Side-chain substitutions in a minibinder against an IPTL-CTERM protein sorting domain-containing protein

An interface that mixes greasy helices, an exposed strand edge and acidic loops poses a chemical problem: a binder must bury nonpolar surface while finding partners for the polar groups it covers. Here the target is a bacterial IPTL-CTERM protein sorting domain-containing protein, and the binder has 70 residues. All structures and outcomes are computed, and none has been tested by experiment.

Target sequence: MKKLIIYIAILLFANVAMRADWGLFEAMISTQPVYNITNNSAISGGSINLTVDDNDVTEKGVVWSTSTMPTTLVNNGITEQGPGPTSGNSTIFASNLTGMQLGTKYYVRAYMVNVDGTFYGQQRIFTTIPTLGEWGLIALGLLFASFGGWFVMRKMM

Starting binder: MYEYEKVNDNTFYLYARDGDTRRWVIRGRYKSPDKVTLEVYNPSGEFKGSVEAPEDRLERVLEQIISHLQ

A model of the two together, with the target as the first chain:
Amino acid sequence: MKKLIIYIAILLFANVAMRADWGLFEAMISTQPVYNITNNSAISGGSINLTVDDNDVTEKGVVWSTSTMPTTLVNNGITEQGPGPTSGNSTIFASNLTGMQLGTKYYVRAYMVNVDGTFYGQQRIFTTIPTLGEWGLIALGLLFASFGGWFVMRKMM
Amino acid sequence: MYEYEKVNDNTFYLYARDGDTRRWVIRGRYKSPDKVTLEVYNPSGEFKGSVEAPEDRLERVLEQIISHLQ
Repeated sequence: MKKLIIYIAILLFANVAMRADWGLFEAMISTQPVYNITNNSAISGGSINLTVDDNDVTEKGVVWSTSTMPTTLVNNGITEQGPGPTSGNSTIFASNLTGMQLGTKYYVRAYMVNVDGTFYGQQRIFTTIPTLGEWGLIALGLLFASFGGWFVMRKMM
Repeated sequence: MYEYEKVNDNTFYLYARDGDTRRWVIRGRYKSPDKVTLEVYNPSGEFKGSVEAPEDRLERVLEQIISHLQ
């Protein structure tokens, strides 16, 4: 069983390499950049581009986790954004990542499901923002250190 | 030229040759007897994505991946 499948895969792979021009898996599915990052949320998404040889997408979205390479089965959060596109078609979708911890590193991947399996795009990494209080305290500390240094220097002059 | 390399019963590679050197293109791993994870790399060796599929869908999944690698 496993050996027969590997033999078939070798034959299919041989045909691709004779063209010498390697395409990119990112053309099929890719994870959109992460933006609008807050202390507990962000926006990402995916881009899906199917050839006529690809099966219809039955479900799509993004998965995220504090651990690398999140999957639809093992994650800290997932969106389920419905079917589509169909074979030979394309779509771009935006995804809301919510319920995250502040000041925390996350990994996110777009995914799509068809009758054959689950396909994941490249992993993107981002960090949620600390609360305004934490950033505010850091900024105030830097300002006070700067004013304190300035005040001391001025008195010594 | 194309090569298949079986590392063990649960891990295999499919690659293209670049002259006298090999390049990793697709790494296949069995997570269970009927579940396979495929890791896809471009010719420069950069990881591009992955697919999780049942073994009995593996041939069809490879056809889809390869259609985009052209």

In the starting model, the binder's fifth strand pairs with target T118, Y120 and Q122. Its helix runs past target F25, F119, D54 and D116, and its first strands meet the target's nonpolar N-terminal region. Each step alters the binder and is compared with the parent sequence, the best design up to that point.

Step 1, A53Y+E63S, gives a far poorer predicted binder. In the parent sequence, A53 on the fifth strand grazes target D116 and G117, and E63 on the helix grazes target L12. The variant cannot be placed reliably. Tyrosine may crowd the strand pairing, or serine may weaken the helix.

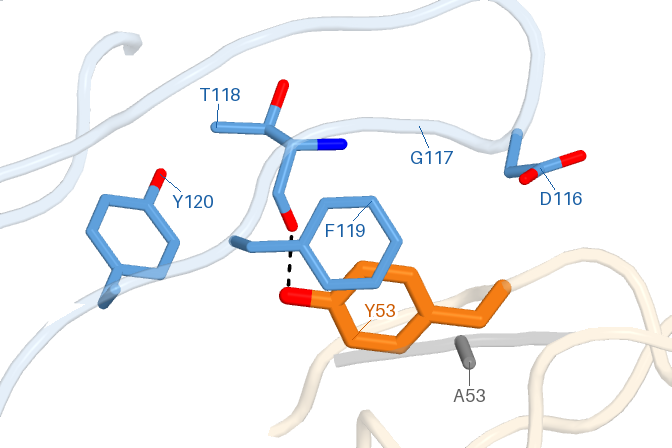
A53Y near target D116, G117 and T118, with the old side chain gray, the new one orange and target residues blue. Throughout, dashed lines are the polar contacts of just the one model drawn; the discussion ignores those that don't recur across predictions.

Step 2, V51M+E59V, comes out far behind in the prediction. Binder V51 sits against target F25 and F119, and E59 on the helix lies against target I8. No dependable binding mode remains. A branched valine may suit the strand and its aromatic neighbors better than flexible methionine, but either substitution could be responsible.

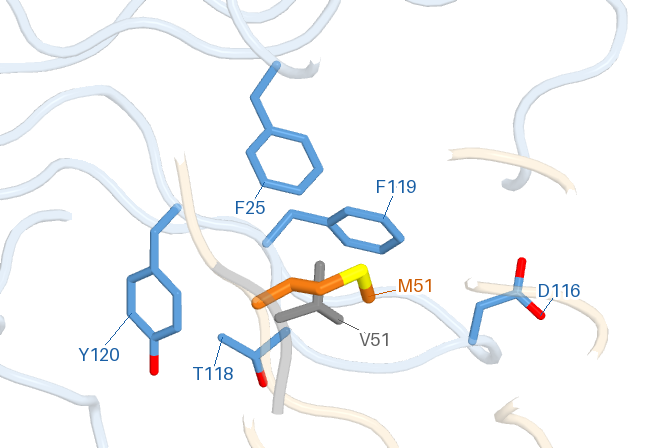
V51M beside target F25 and F119.

Step 3, Y4F+R57Y, is a much poorer predicted binder. Y4 on the binder's first strand touches target I6 and I10, while R57 on its helix forms a salt bridge with target D116. The variant's placement is uncertain. Tyrosine cannot replace that charge pair, which seems a likelier cost than the hydroxyl removed at position 4.

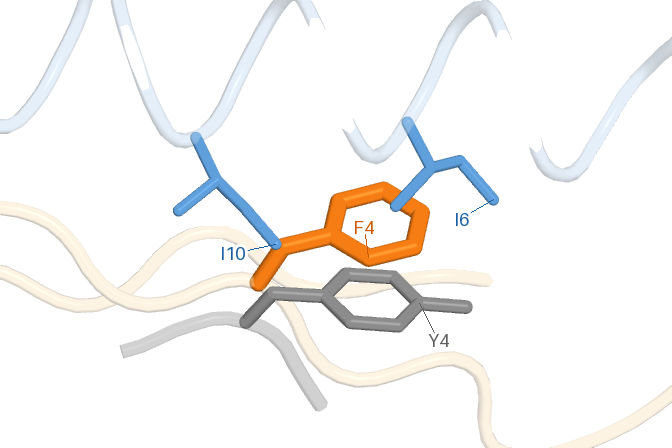
Y4F with target I6 and I10, the variant overlaid on the parent's pose.

Step 4, K48F+E55Y, falls far behind in the prediction. K48 on the binder's fifth strand makes a salt bridge with target E26 and a backbone hydrogen bond with Q122, whereas E55 on the helix only brushes target K2 and I5. The model finds no convincing arrangement, possibly because both substitutions trade charge for aromatic bulk near an opposite charge.

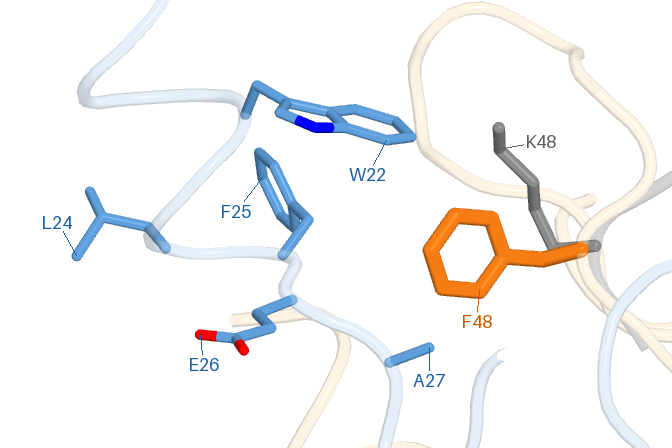
K48F near target F25 and E26.

Step 5, A16I+E55Y, also yields a far poorer predicted binder. A16 on the binder's second strand contacts target W22, where isoleucine might be too large. Again the complex is poorly defined. E55Y is common to this step and the previous one, which casts suspicion on it without isolating it.

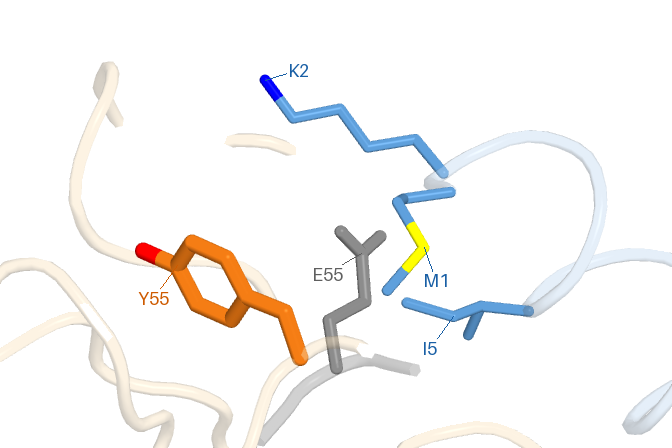
E55Y near target M1, K2 and I5.

Step 6, S44D+Q64R, comes out about level in the prediction. Loop position 44 stays clear of the target. Q64 on the helix hydrogen-bonds to target N55, N114 and D116; arginine instead lies against target D53 and forms a salt bridge with D54. Binder R60 also loses its bond to target N55, so the new charge pair may simply offset the lost hydrogen bonds.

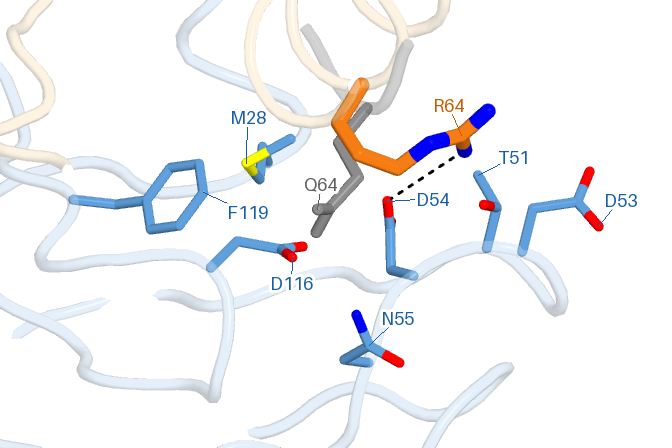
Q64R among target D53, D54, N55 and D116.

Step 7, S50A+E55Q, is a far poorer predicted binder. Alanine keeps the strand's backbone bond to target Y120 and touches its ring, but cannot make serine's hydrogen bond to target R109. Q55 drifts out of contact. Binder Y4, F12 and R60 lose contacts with target I10, I6 and D53, respectively, suggesting a wider loosening that a new contact between binder E52 and target Y120 does not repay.

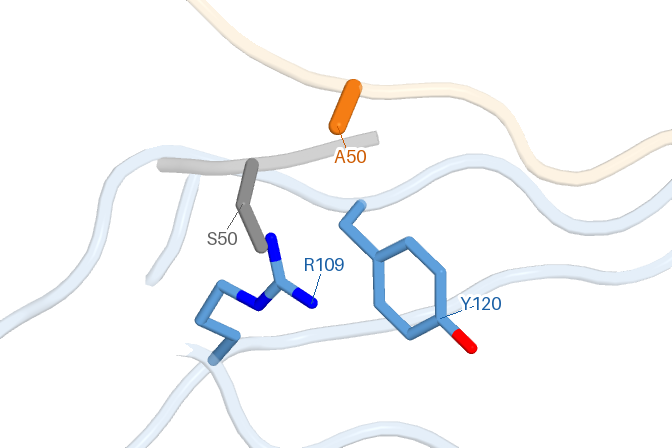
S50A beside target R109 and Y120.

Step 8, A53P+E59K, lands far behind in the prediction. Proline removes a backbone NH next to the paired stretch of strand, and lysine reverses the charge beside target I8. Either could disturb the fit, but with no trustworthy model of the complex the cause stays open.

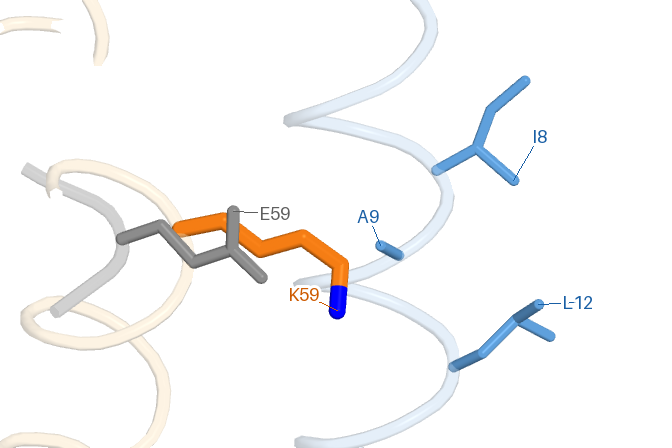
E59K near target I8, A9 and L12.

Step 9, L58Y+L62A, produces a much poorer predicted binder. On the binder's helix, L58 has no lasting target contact and L62 rests against target A9. The variant does not settle into a clear position. Enlarging one leucine and shortening the other may upset the binder's own core.

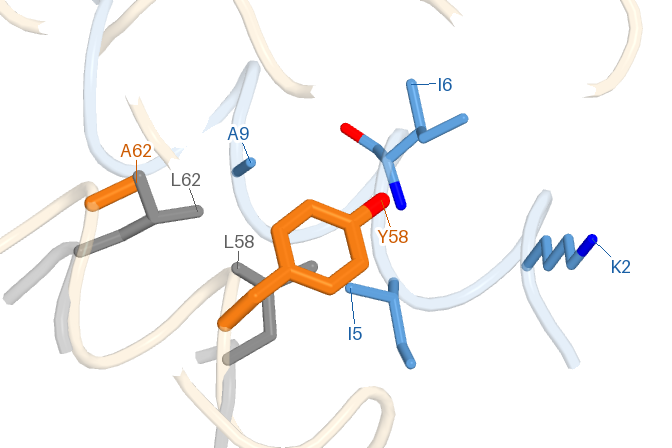
L62A and L58Y near target I5, I6 and A9, the variant overlaid on the parent's pose.

Step 10, V40I+E52D, is a better predicted binder and becomes the parent sequence. On the fourth strand, isoleucine keeps valine's contact with target F25 and offers slightly more nonpolar surface. The shorter D52 retains the backbone bond to target T118 and now touches Y120. Both conservative changes plausibly tighten the fit, though their shares cannot be separated.

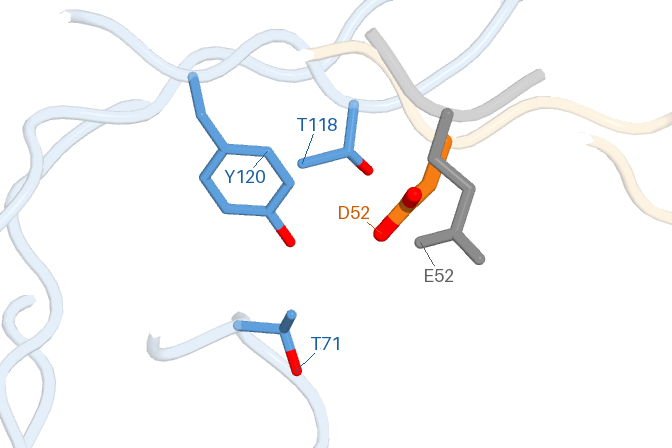
E52D beside target T71, T118 and Y120.

Step 11, F47L+H68Y, comes out ahead in the prediction and is carried forward. In its loop, L47 touches target M69 as phenylalanine did. Near the end of the helix, Y68 keeps histidine's contacts with target M28 and T51 and its hydrogen bond to D54. It also reaches target A27 and bonds to the backbone of N49 and T51. This longer reach probably helps, although the substitution is not tested alone. The binder shifts, with V25 and P43 leaving target W22, E59 leaving target I8, and Q64 settling against target M28, D54 and F119.

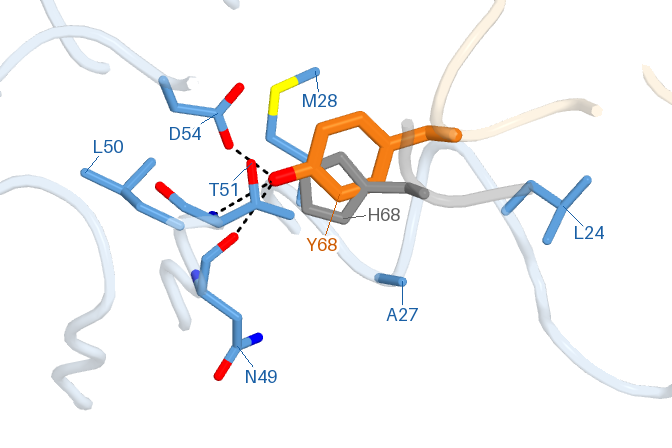
H68Y among target A27, M28, N49, T51 and D54.

Step 12, A16V+Q64I, gives a better predicted binder, and both substitutions join the parent sequence. Position 16 now lies away from the target with either side chain. I64 gives up glutamine's hydrogen bond to target D54 and only skims M28, D54 and D116, so local contacts do not explain the gain. The binder moves again, bringing W24 on its third strand against target L24 and F25, while binder V51 leaves target F25 and V61 leaves target F119. Burial of the tryptophan may be the benefit.

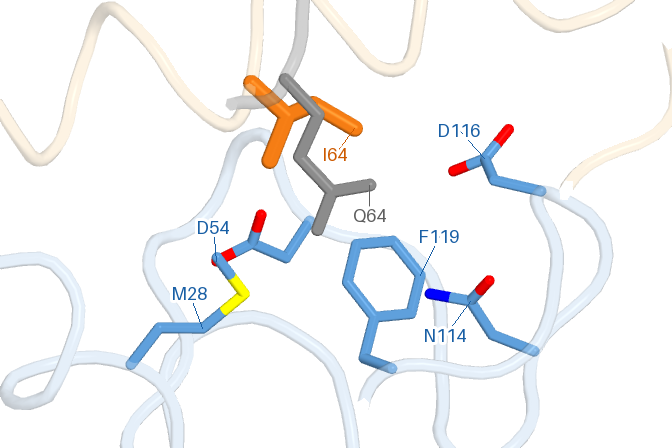
Q64I near target M28, D54 and D116.

Step 13, Y2W+D52Y, comes out behind in the prediction. Y2 on the first strand has come to lie against target I8 and L12, and tryptophan holds neither. Y52 keeps the backbone bond to target T118 and reaches L73. As the binder shifts, V16 meets target W22, but W24 leaves target L24 and F25, which may outweigh the new contacts.

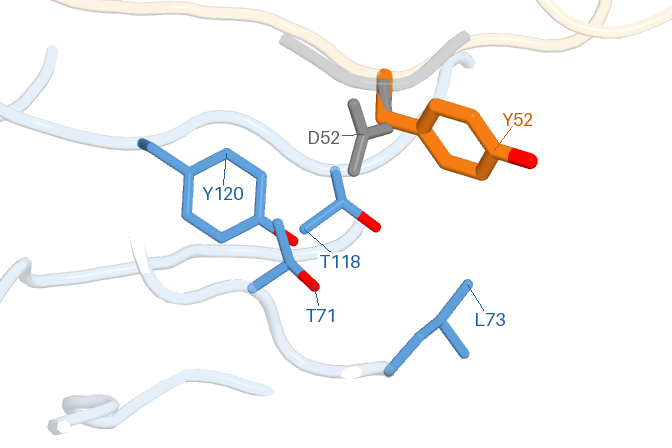
D52Y near target L73, T118 and Y120.

Step 14, Y2F+E63K, leaves predicted binding essentially unchanged. F2 touches target L11 and L12 in place of I8 and L12. K63 on the helix moves from target L11 to Y7, and binder R60 gains a salt bridge with target D116. These look like exchanges of similar value, and the parent sequence stays.

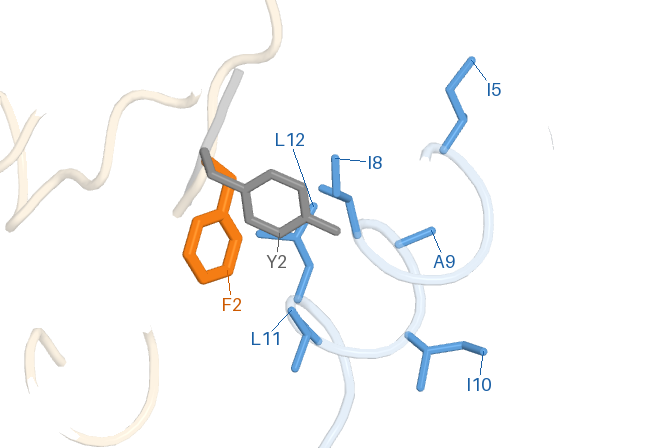
Y2F beside target I8, L11 and L12.

Step 15, Y2V+S67I, is about even with the parent sequence in the prediction and is not retained. The smaller V2 loses target I8 and L12. On the helix, I67 touches target D53 where serine had no steady partner, and a shift returns binder V61 to target F119. Either these gains compensate or position 2 contributes little.

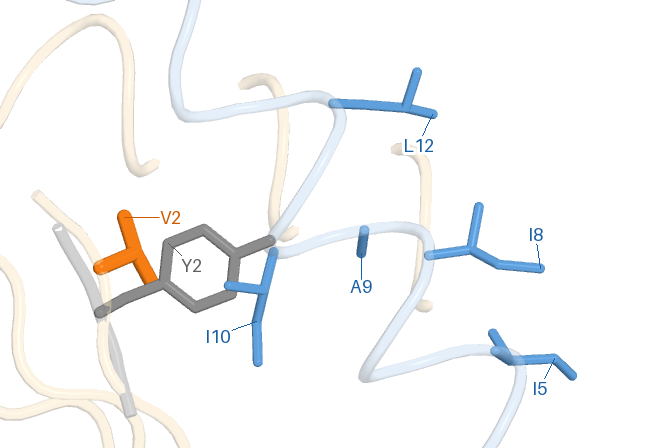
Y2V near target I8 and L12.

Step 16, K6M+S50F, is a poorer predicted binder. Position 6 on the first strand remains out of contact. F50 keeps the backbone bond to target Y120 and spreads across M69, T71, R109 and Y120, but forfeits the hydrogen bond to R109. The binder shifts, pulling W24 off target L24 and F25, and I65 off target F25. The ring seems to gain local surface at the expense of the hydrophobic center.

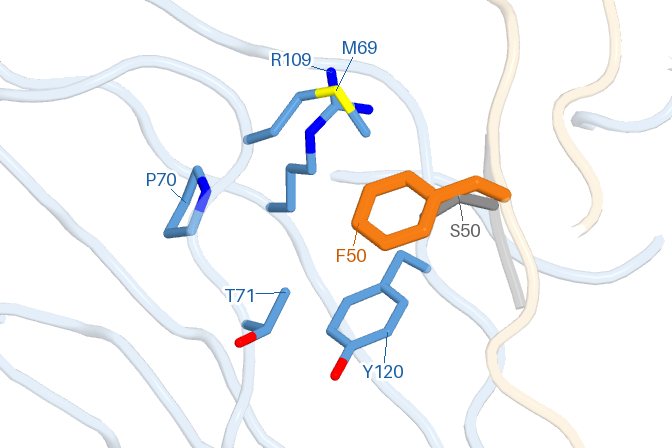
S50F among target M69, T71, R109 and Y120.

The best design comes from step 12 and carries A16V+V40I+F47L+E52D+Q64I+H68Y. It is a far better predicted binder than the starting sequence, and its interface is modelled with confidence.

Final binder: MYEYEKVNDNTFYLYVRDGDTRRWVIRGRYKSPDKVTLEIYNPSGELKGSVDAPEDRLERVLEIIISYLQ

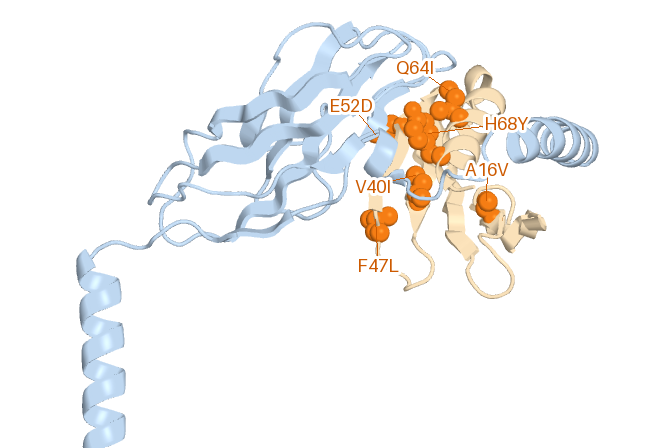
The final complex, with the target pale blue, the binder pale orange and side chains that differ from the start as orange spheres.

The predictions favor a binder that surrounds target F25 with nonpolar side chains (W24, I40, I65 and L69) and holds V51 against target F119. They favor backbone pairing through binder positions 48, 50 and 52, with a small hydrogen-bonding serine at 50 for target R109 and a short aspartate at 52. Positive K48 and R57 suit target E26 and D116, while tyrosine at 68 suits the mixed pocket formed by target M28, N49, T51 and D54. Binder positions 2 and 64 appear more tolerant. With the caution that every substitution was tested in a pair, the predictions argue against aromatic bulk at binder positions 48, 50, 52 and 53, replacing E55 or E59, disturbing L58 and L62, and any shift that draws W24 away from target L24 and F25.